# Changing a minibinder for a Thermosipho methylesterase

The target was protein-glutamate methylesterase from Thermosipho: MEKVIIAGSAGSPNNVIKILKINQKLNIPILLCIHFSKNAIENFAHNIKNETGHEVIIVKNPIKLKPAVYLAEGGKDLLLKTSEIVNSGIYKDTKTHPSIEVLLNSIAKLNDKNFHIFILGGLGNDGAKIAKTLEEKGIKFYIEKNPSFEYLTNNFLKNLKYHKILGLEEMKNEIIKINKKRR

The starting binder had 72 residues: MSEEEEEFGRYMRREFERLGLTDQEERIRLYLAEARRYFPGWSEEEIQDFVAETYFDVIDELEEEQRRRRRR

The two are predicted to dock like this:
């Protein structure tokens, strides 16, 4: 089963929603790892559902992945326990949640290359050091073209060789292509 | 977190409120600019890491303060 990760930090919530407006039923899980304030997560989930029609799950317990959009609870992290089981909790002693590093490290421990990782603009370097390991395992990276804040994307780019650099519309089109793949 | 970092957070909450600034991108740009001025010995990497680590907590605190002060 193909899986999509969308990670980022400071940017318009509308950019994530623009990518997710694929005008078709999800056949794949999409995990969002976007730095937000703790109090904004419920509204973000509602906005995604209202604007895209996708099922949105705020992960509170270990759950088997199905075609839906997944968020951590405010102040918590997502990680993959297996290729098919996502969990939520506090897995890193940091102030910024959800941690991209926690999620990407959990993927690095799997024997599964059926991941597509989209990095949006933002601040910091959360998760960037793991990108090389994941790319070497055959996992594909897609980096936002001309983001509002280049720090996060630039830190990921330092560790990648075979990534694609895409605008938001192109990212949406890639998700459409991935969504049409049968697994 | 140091006393200076906590004081900076309070300063930024007051500035966001004084300016009526609510847009996240505009807030983050101001936060970065003020952090550079307030911590002039820090590298750009240190500044943007600090902002990444603290900004959303500052916004949560601002929103909580605003709820407490709202009159009914």

Two binder helices covered a site made mostly of loops. Helix 2 lay against target Ala10, Gly11, Ser148 and Phe149, while helix 3 ran from target Tyr151 past Leu123 to the stretch from His35 to Lys38.

All structures and binding effects here came from computation, not measurement. Each mutant was compared with the parent sequence, meaning the best design up to that point, and only improvements were carried forward.

## Gln48Thr

The first mutant had threonine in place of Gln48, which touched target Tyr151 and hydrogen-bonded to the Gly124 backbone. This made for an essentially unchanged binder in the prediction. Threonine kept the tyrosine contact but lost the hydrogen bond, suggesting that bond mattered little.

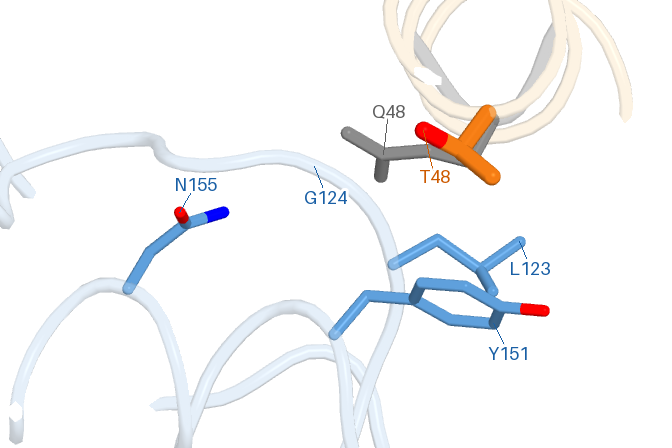
Gln48Thr, with the old side chain gray, the new one orange, and target Leu123, Gly124 and Tyr151 blue. Throughout, dashed lines are the polar contacts of just the one model drawn; the description keeps to bonds found in a majority of the models.

## Ile28Arg, Glu45His and Ala52Tyr

Arginine went in place of Ile28, histidine in place of Glu45 and tyrosine in place of Ala52. Ile28 had touched target Ala10 and Phe149, Ala52 had touched Leu123, and Glu45 had no steady partner. Predicted binding deteriorated sharply. No reliable bound arrangement emerged, perhaps because larger side chains crowded the interface.

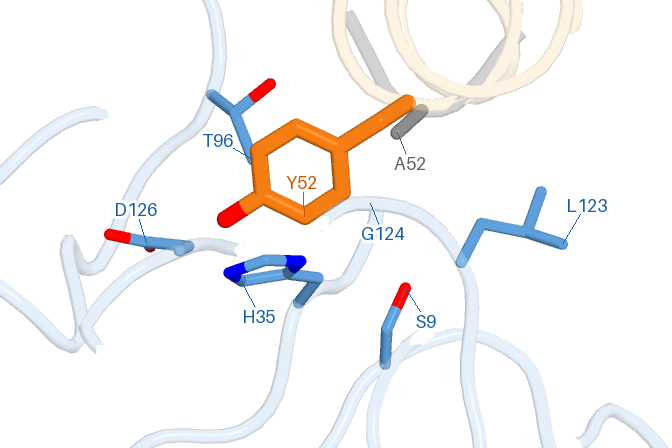
Ala52Tyr, overlaid on the parent's pose, near target Ser9, His35 and Leu123.

## Ile28Tyr

This mutant carried only tyrosine in place of Ile28, the neighbor of target Ala10 and Phe149. It was predicted to bind worse. Tyrosine kept both contacts, reached target Leu123 and hydrogen-bonded to Ser9, so the contacts did not explain the decline.

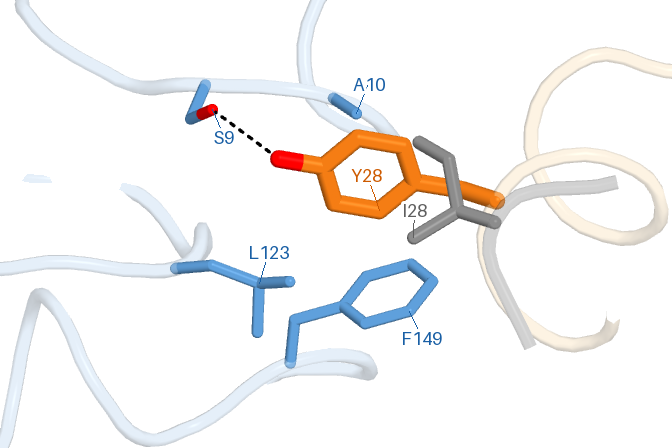
Ile28Tyr among target Ser9, Ala10, Leu123 and Phe149.

## Ala52Asp

Next came aspartate in place of Ala52, which rested on target Leu123. Modelled binding improved, and this became the parent sequence. Asp52 kept that contact and added hydrogen bonds to target Ser9 and His35. Its short carboxylate side chain likely satisfied polar groups that a methyl could not. Elsewhere, binder Phe56 gained target Ala10, while binder Asp60 lost its hold on target Lys38.

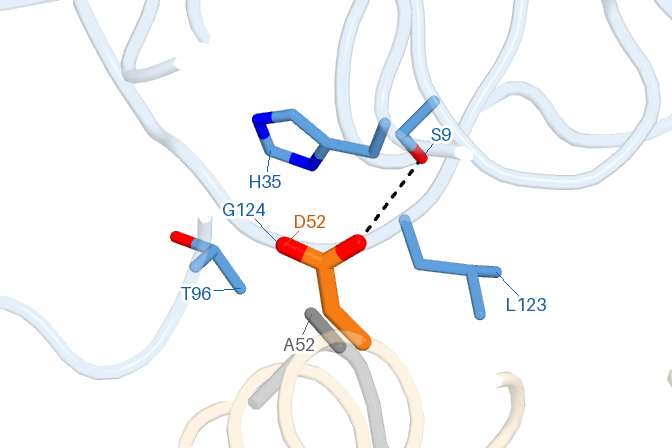
Ala52Asp beside target Ser9, His35 and Leu123.

## Asp52Ala and Glu61Gln

Alanine returned in place of Asp52, the partner of target Ser9 and His35, alongside glutamine in place of Glu61, which had no steady contact. The pair made for about the same predicted binding, so Asp52 stayed. Both hydrogen bonds vanished, but the Ala52 backbone bonded to target Thr96, and new packing formed on target Lys95 and Ser37. These may have compensated, so aspartate did not appear indispensable.

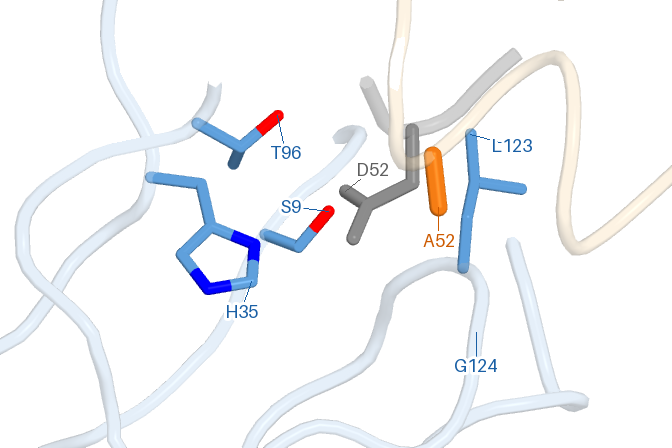
Asp52Ala with target Ser9, His35 and Thr96.

## Leu32Met

The single change was methionine in place of Leu32, which leaned on target Phe149. The takeaway was a steep fall in predicted binding, with no dependable placement of the binder. Since both residues are hydrophobic, leucine's branched shape probably mattered.

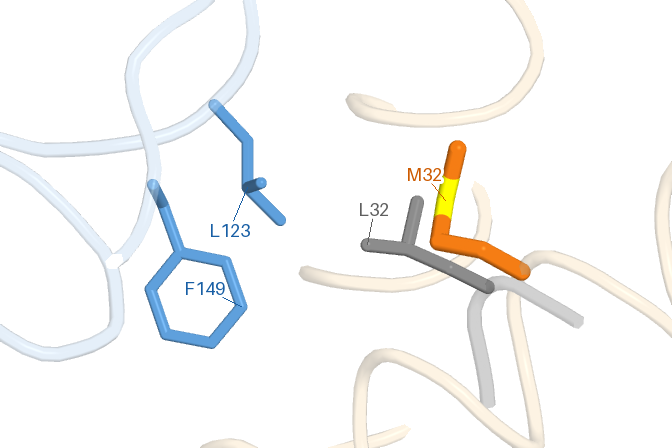
Leu32Met, overlaid on the parent's pose, beside target Leu123 and Phe149.

## Asp52Pro and Glu53Val

Proline went in place of Asp52, bonded to target Ser9 and His35, and valine in place of Glu53, which touched target Lys95. The mutant was expected to bind far worse. Both positions kept their packing, but the hydrogen bonds disappeared and binder Leu32 left target Phe149. Proline, lacking a backbone NH, may also have distorted helix 3.

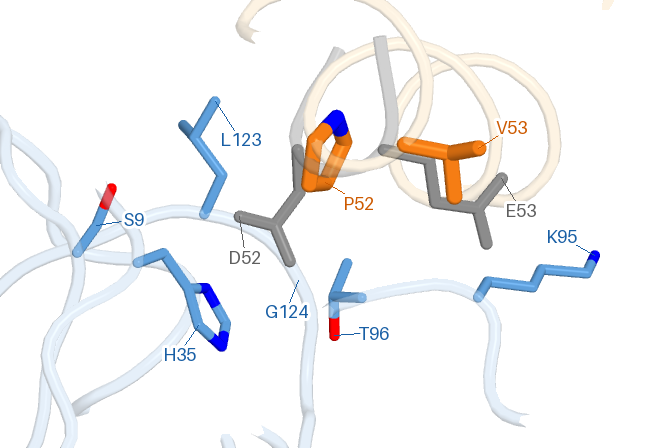
Asp52Pro and Glu53Val near target Ser9, His35, Lys95 and Leu123.

## Asp52Leu and Glu53Asp

The same positions, facing target Ser9, His35, Leu123 and Lys95, took leucine in place of Asp52 and aspartate in place of Glu53. Computed binding was impaired. The Leu52 backbone and Asp53 both hydrogen-bonded to target Thr96, but the bonds to Ser9 and His35 were gone. A bulky, greasy side chain plausibly suited that polar pair poorly.

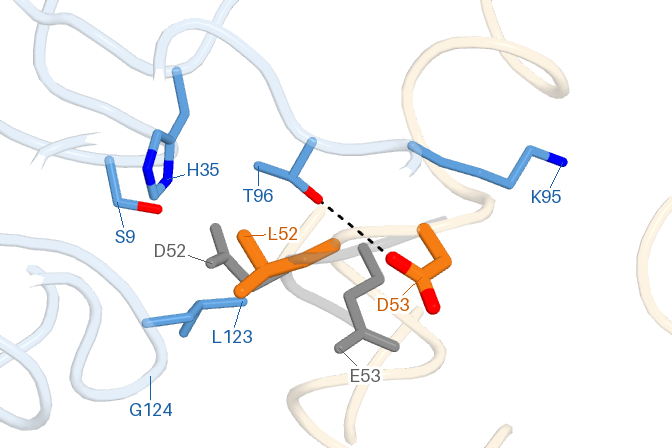
Asp52Leu and Glu53Asp with target Ser9, His35, Lys95 and Thr96.

## Leu32Ser, Phe56Leu and Asp60Tyr

This mutant combined serine in place of Leu32, leucine in place of Phe56 and tyrosine in place of Asp60. On the target, Leu32 had met Phe149, Phe56 had covered Ala10 and His35 through Ser37, and Asp60 had bonded to Ser37 and Asn39. The trio made for a far worse predicted binder. No convincing complex formed, possibly because both helices lost anchors at once.

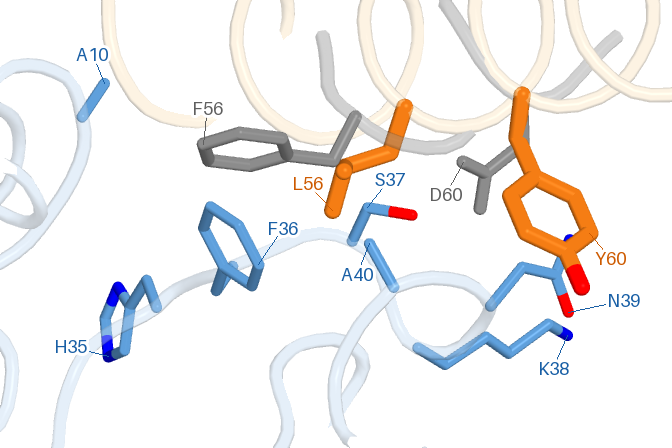
Phe56Leu and Asp60Tyr, overlaid on the parent's pose, along target His35 through Ala40.

## Gln24Glu

Glutamate went in place of Gln24, which only grazed target Gly11 and Pro13. Predicted binding held steady. Glu24 still brushed Gly11, suggesting that this lightly engaged position tolerated a negative charge.

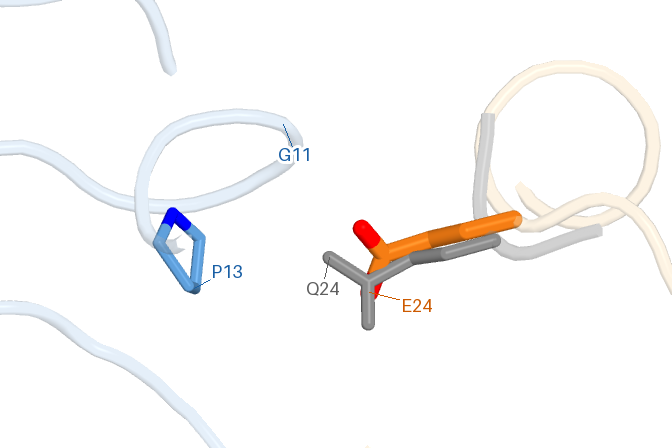
Gln24Glu next to target Gly11 and Pro13.

## Gln24Thr and Leu32Trp

Threonine in place of Gln24, lightly touching target Gly11 and Pro13, came with tryptophan in place of Leu32, against target Phe149. The mutant was predicted to bind far worse and had no trustworthy pose. An oversized ring at position 32 was a plausible cause, although threonine's part was not isolated.

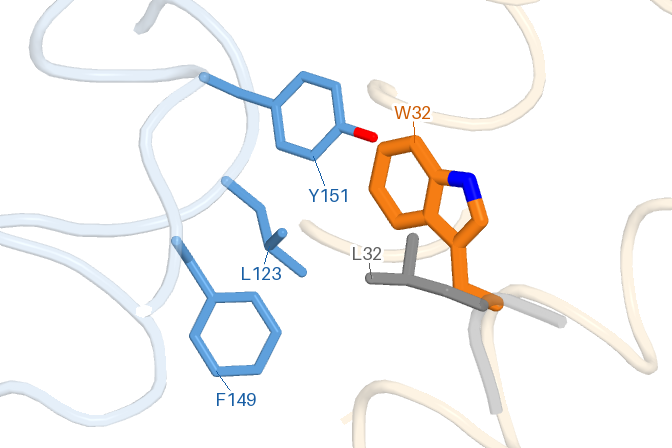
Leu32Trp with target Leu123, Phe149 and Tyr151.

## Val51Met, Asp52Ile and Asp60Leu

Helix 3 received methionine in place of Val51, isoleucine in place of Asp52 and leucine in place of Asp60. Val51 had touched target Leu123, while the aspartates bonded to target Ser9, His35, Ser37 and Asn39. Modelled binding was severely impaired. All three new residues found packing partners, but those hydrogen bonds went, and binder Phe56 lost target His35. Hydrophobic contact apparently could not replace polar pairing.

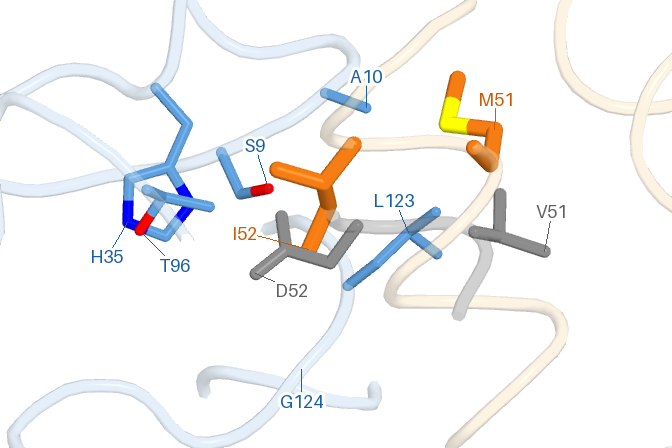
Asp52Ile and Val51Met among target Ser9, Ala10, His35 and Leu123.

## Gln24Lys

Here lysine stood in place of Gln24, which skimmed target Gly11 and Pro13. It made for a far worse binder in the calculation, with no well-defined pose. Because glutamate was tolerated, positive charge or extra length may have been responsible, though the sparse contacts offered no explanation.

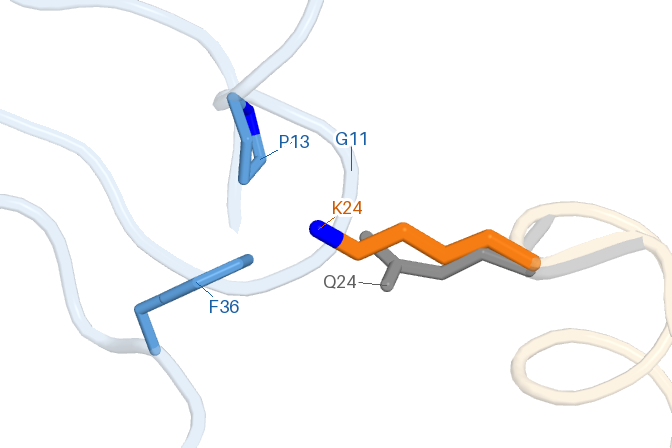
Gln24Lys, overlaid on the parent's pose, near target Gly11, Pro13 and Phe36.

## Leu21Ile, Gln48Ala and Asp49Asn

Isoleucine went in place of Leu21, alanine in place of Gln48 and asparagine in place of Asp49. Leu21 sat in a loop without a steady target partner, Gln48 touched target Tyr151, and Asp49 grazed target Gly124 and Asn125. Predicted binding improved, and all three changes entered the parent sequence.

Their own contacts stayed the same, but binder Arg36 and Glu44 gained hydrogen bonds to target Tyr151, while binder Glu25 lost one to target Ser148. The smaller Ala48 may have made room around the tyrosine, though no single change could be credited.

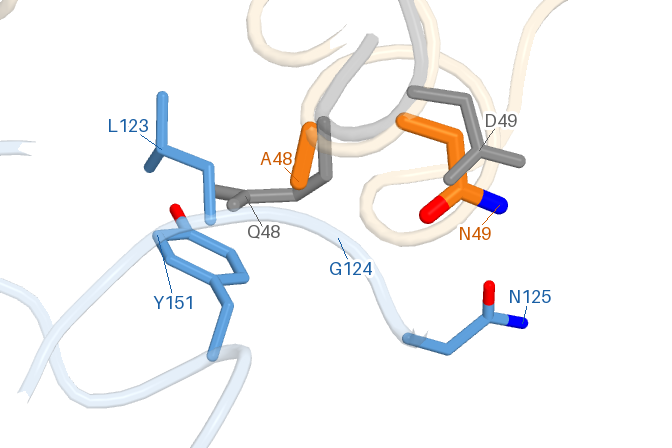
Gln48Ala and Asp49Asn beside target Gly124, Asn125 and Tyr151.

## Glu25Val and Ile28Val

Helix 2 took valine in place of both Glu25, which touched target Phe149, and Ile28, which touched target Ala10 and Phe149. This mutant was predicted to bind better and became the parent sequence.

The valines kept those contacts, and Val25 added target Ser148. Binder Gln24 now bonded to the target's Gly11 backbone and rested on Pro13, although binder Arg29 lost its bond to the Ser148 backbone. Together, the compact hydrophobic side chains may have seated the helix more snugly around the aromatic ring.

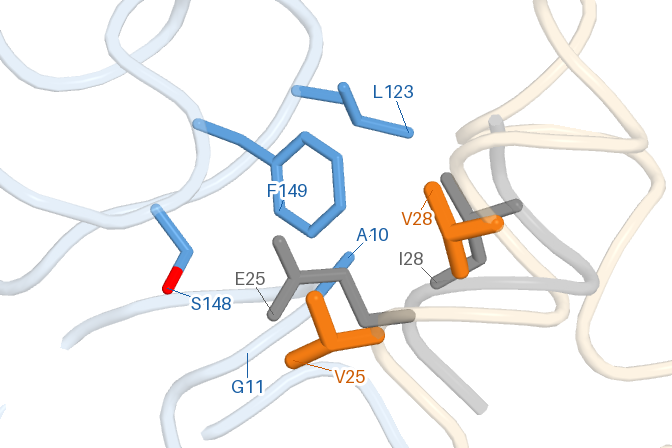
Ile28Val and Glu25Val with target Ala10, Ser148 and Phe149.

## Val28Leu, Leu32Gln and Phe56Ser

The changes were leucine in place of Val28, glutamine in place of Leu32 and serine in place of Phe56. The first two had covered target Ala10, Leu123 and Phe149, while Phe56 lay along target His35 through Ser37. Computed binding was greatly impaired. Leu28 lost Ala10, Gln32 lost Phe149, and Ser56 scarcely reached the target. Weaker hydrophobic packing on both helices was the likely cost.

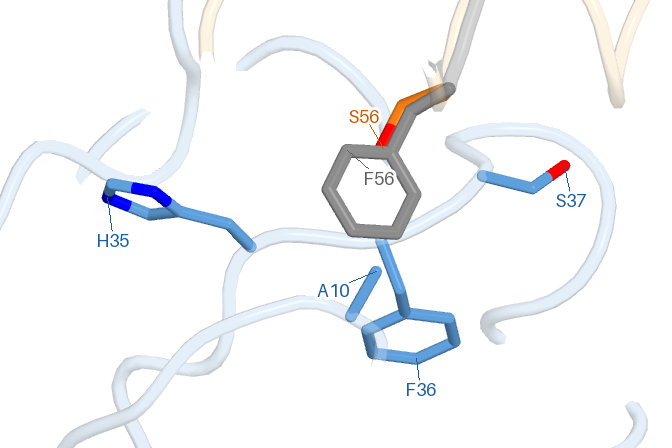
Phe56Ser facing target Ala10, His35, Phe36 and Ser37.

## Arg29Asp, Leu32Pro and Glu53Arg

Aspartate went in place of Arg29, proline in place of Leu32 and arginine in place of Glu53. Arg29 and Leu32 had shared target Phe149, and Glu53 had formed a salt bridge with target Lys95. The combination made for a far worse predicted binder, without a credible pose. Proline could have disrupted helix 2, and arginine could have repelled the lysine.

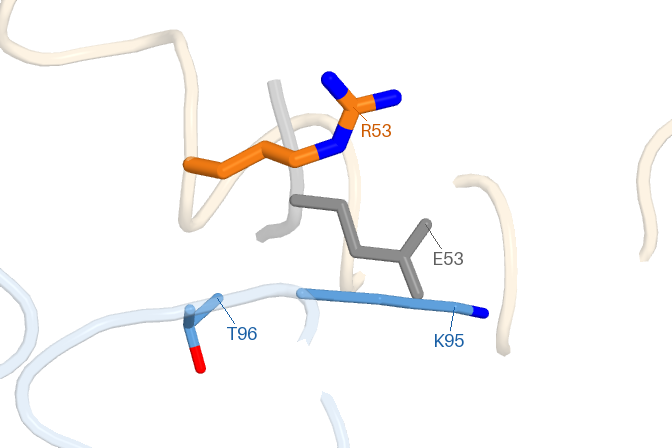
Glu53Arg beside target Lys95 and Thr96.

## Gln24Arg and Ala48Gln

Arginine in place of Gln24, which engaged target Gly11 and Pro13, accompanied glutamine in place of Ala48, against target Tyr151. Predicted binding deteriorated heavily. Arg24 traded its partners for target Asn14. Gln48 bonded to the target's Gly124 backbone, but binder Glu44 lost its bond to Tyr151. Either change could have contributed, with arginine echoing the earlier lysine result.

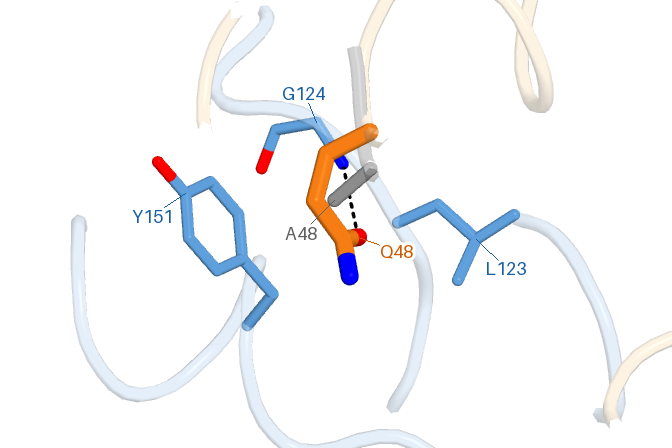
Ala48Gln near target Leu123, Gly124 and Tyr151.

## The resulting design

The best design overall was the Glu25Val and Ile28Val mutant, which also inherited Leu21Ile, Gln48Ala, Asp49Asn and Ala52Asp. It was predicted to bind far better than the starting binder, with a confidently modelled interface.

Its sequence was: MSEEEEEFGRYMRREFERLGITDQVERVRLYLAEARRYFPGWSEEEIANFVDETYFDVIDELEEEQRRRRRR

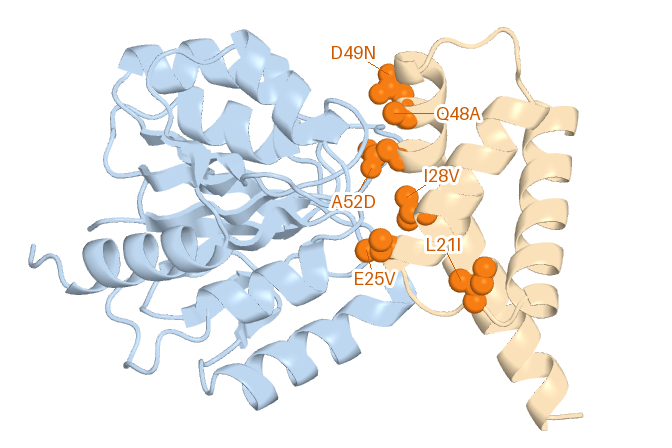
The whole final complex, with the target pale blue, the binder pale orange, and side chains that differ from the start as orange spheres.

## What this target wanted

On helix 2, the predictions favored compact hydrophobic residues around target Phe149: valines at 25 and 28, and leucine at 32, where even methionine was costly. Position 24, beside target Gly11, accepted glutamine or glutamate.

On helix 3, they favored aspartate at 52 for target Ser9 and His35. The best design also kept Val51 on target Leu123, acidic Glu53 opposite target Lys95, aromatic Phe56 along target His35 through Ser37, and Asp60 bonded to the backbone of target Lys38 and Asn39. Around target Tyr151, it paired a small Ala48 with hydrogen bonds from Arg36 and Glu44. Support for these residues came from contacts and combined changes, so it was less direct.

The predictions argued against long, positive side chains at 24 and bulky ones at 28. They also disfavored combinations that put proline in either helix or hydrophobic bulk in place of the hydrogen-bonding aspartates, even when new contacts appeared.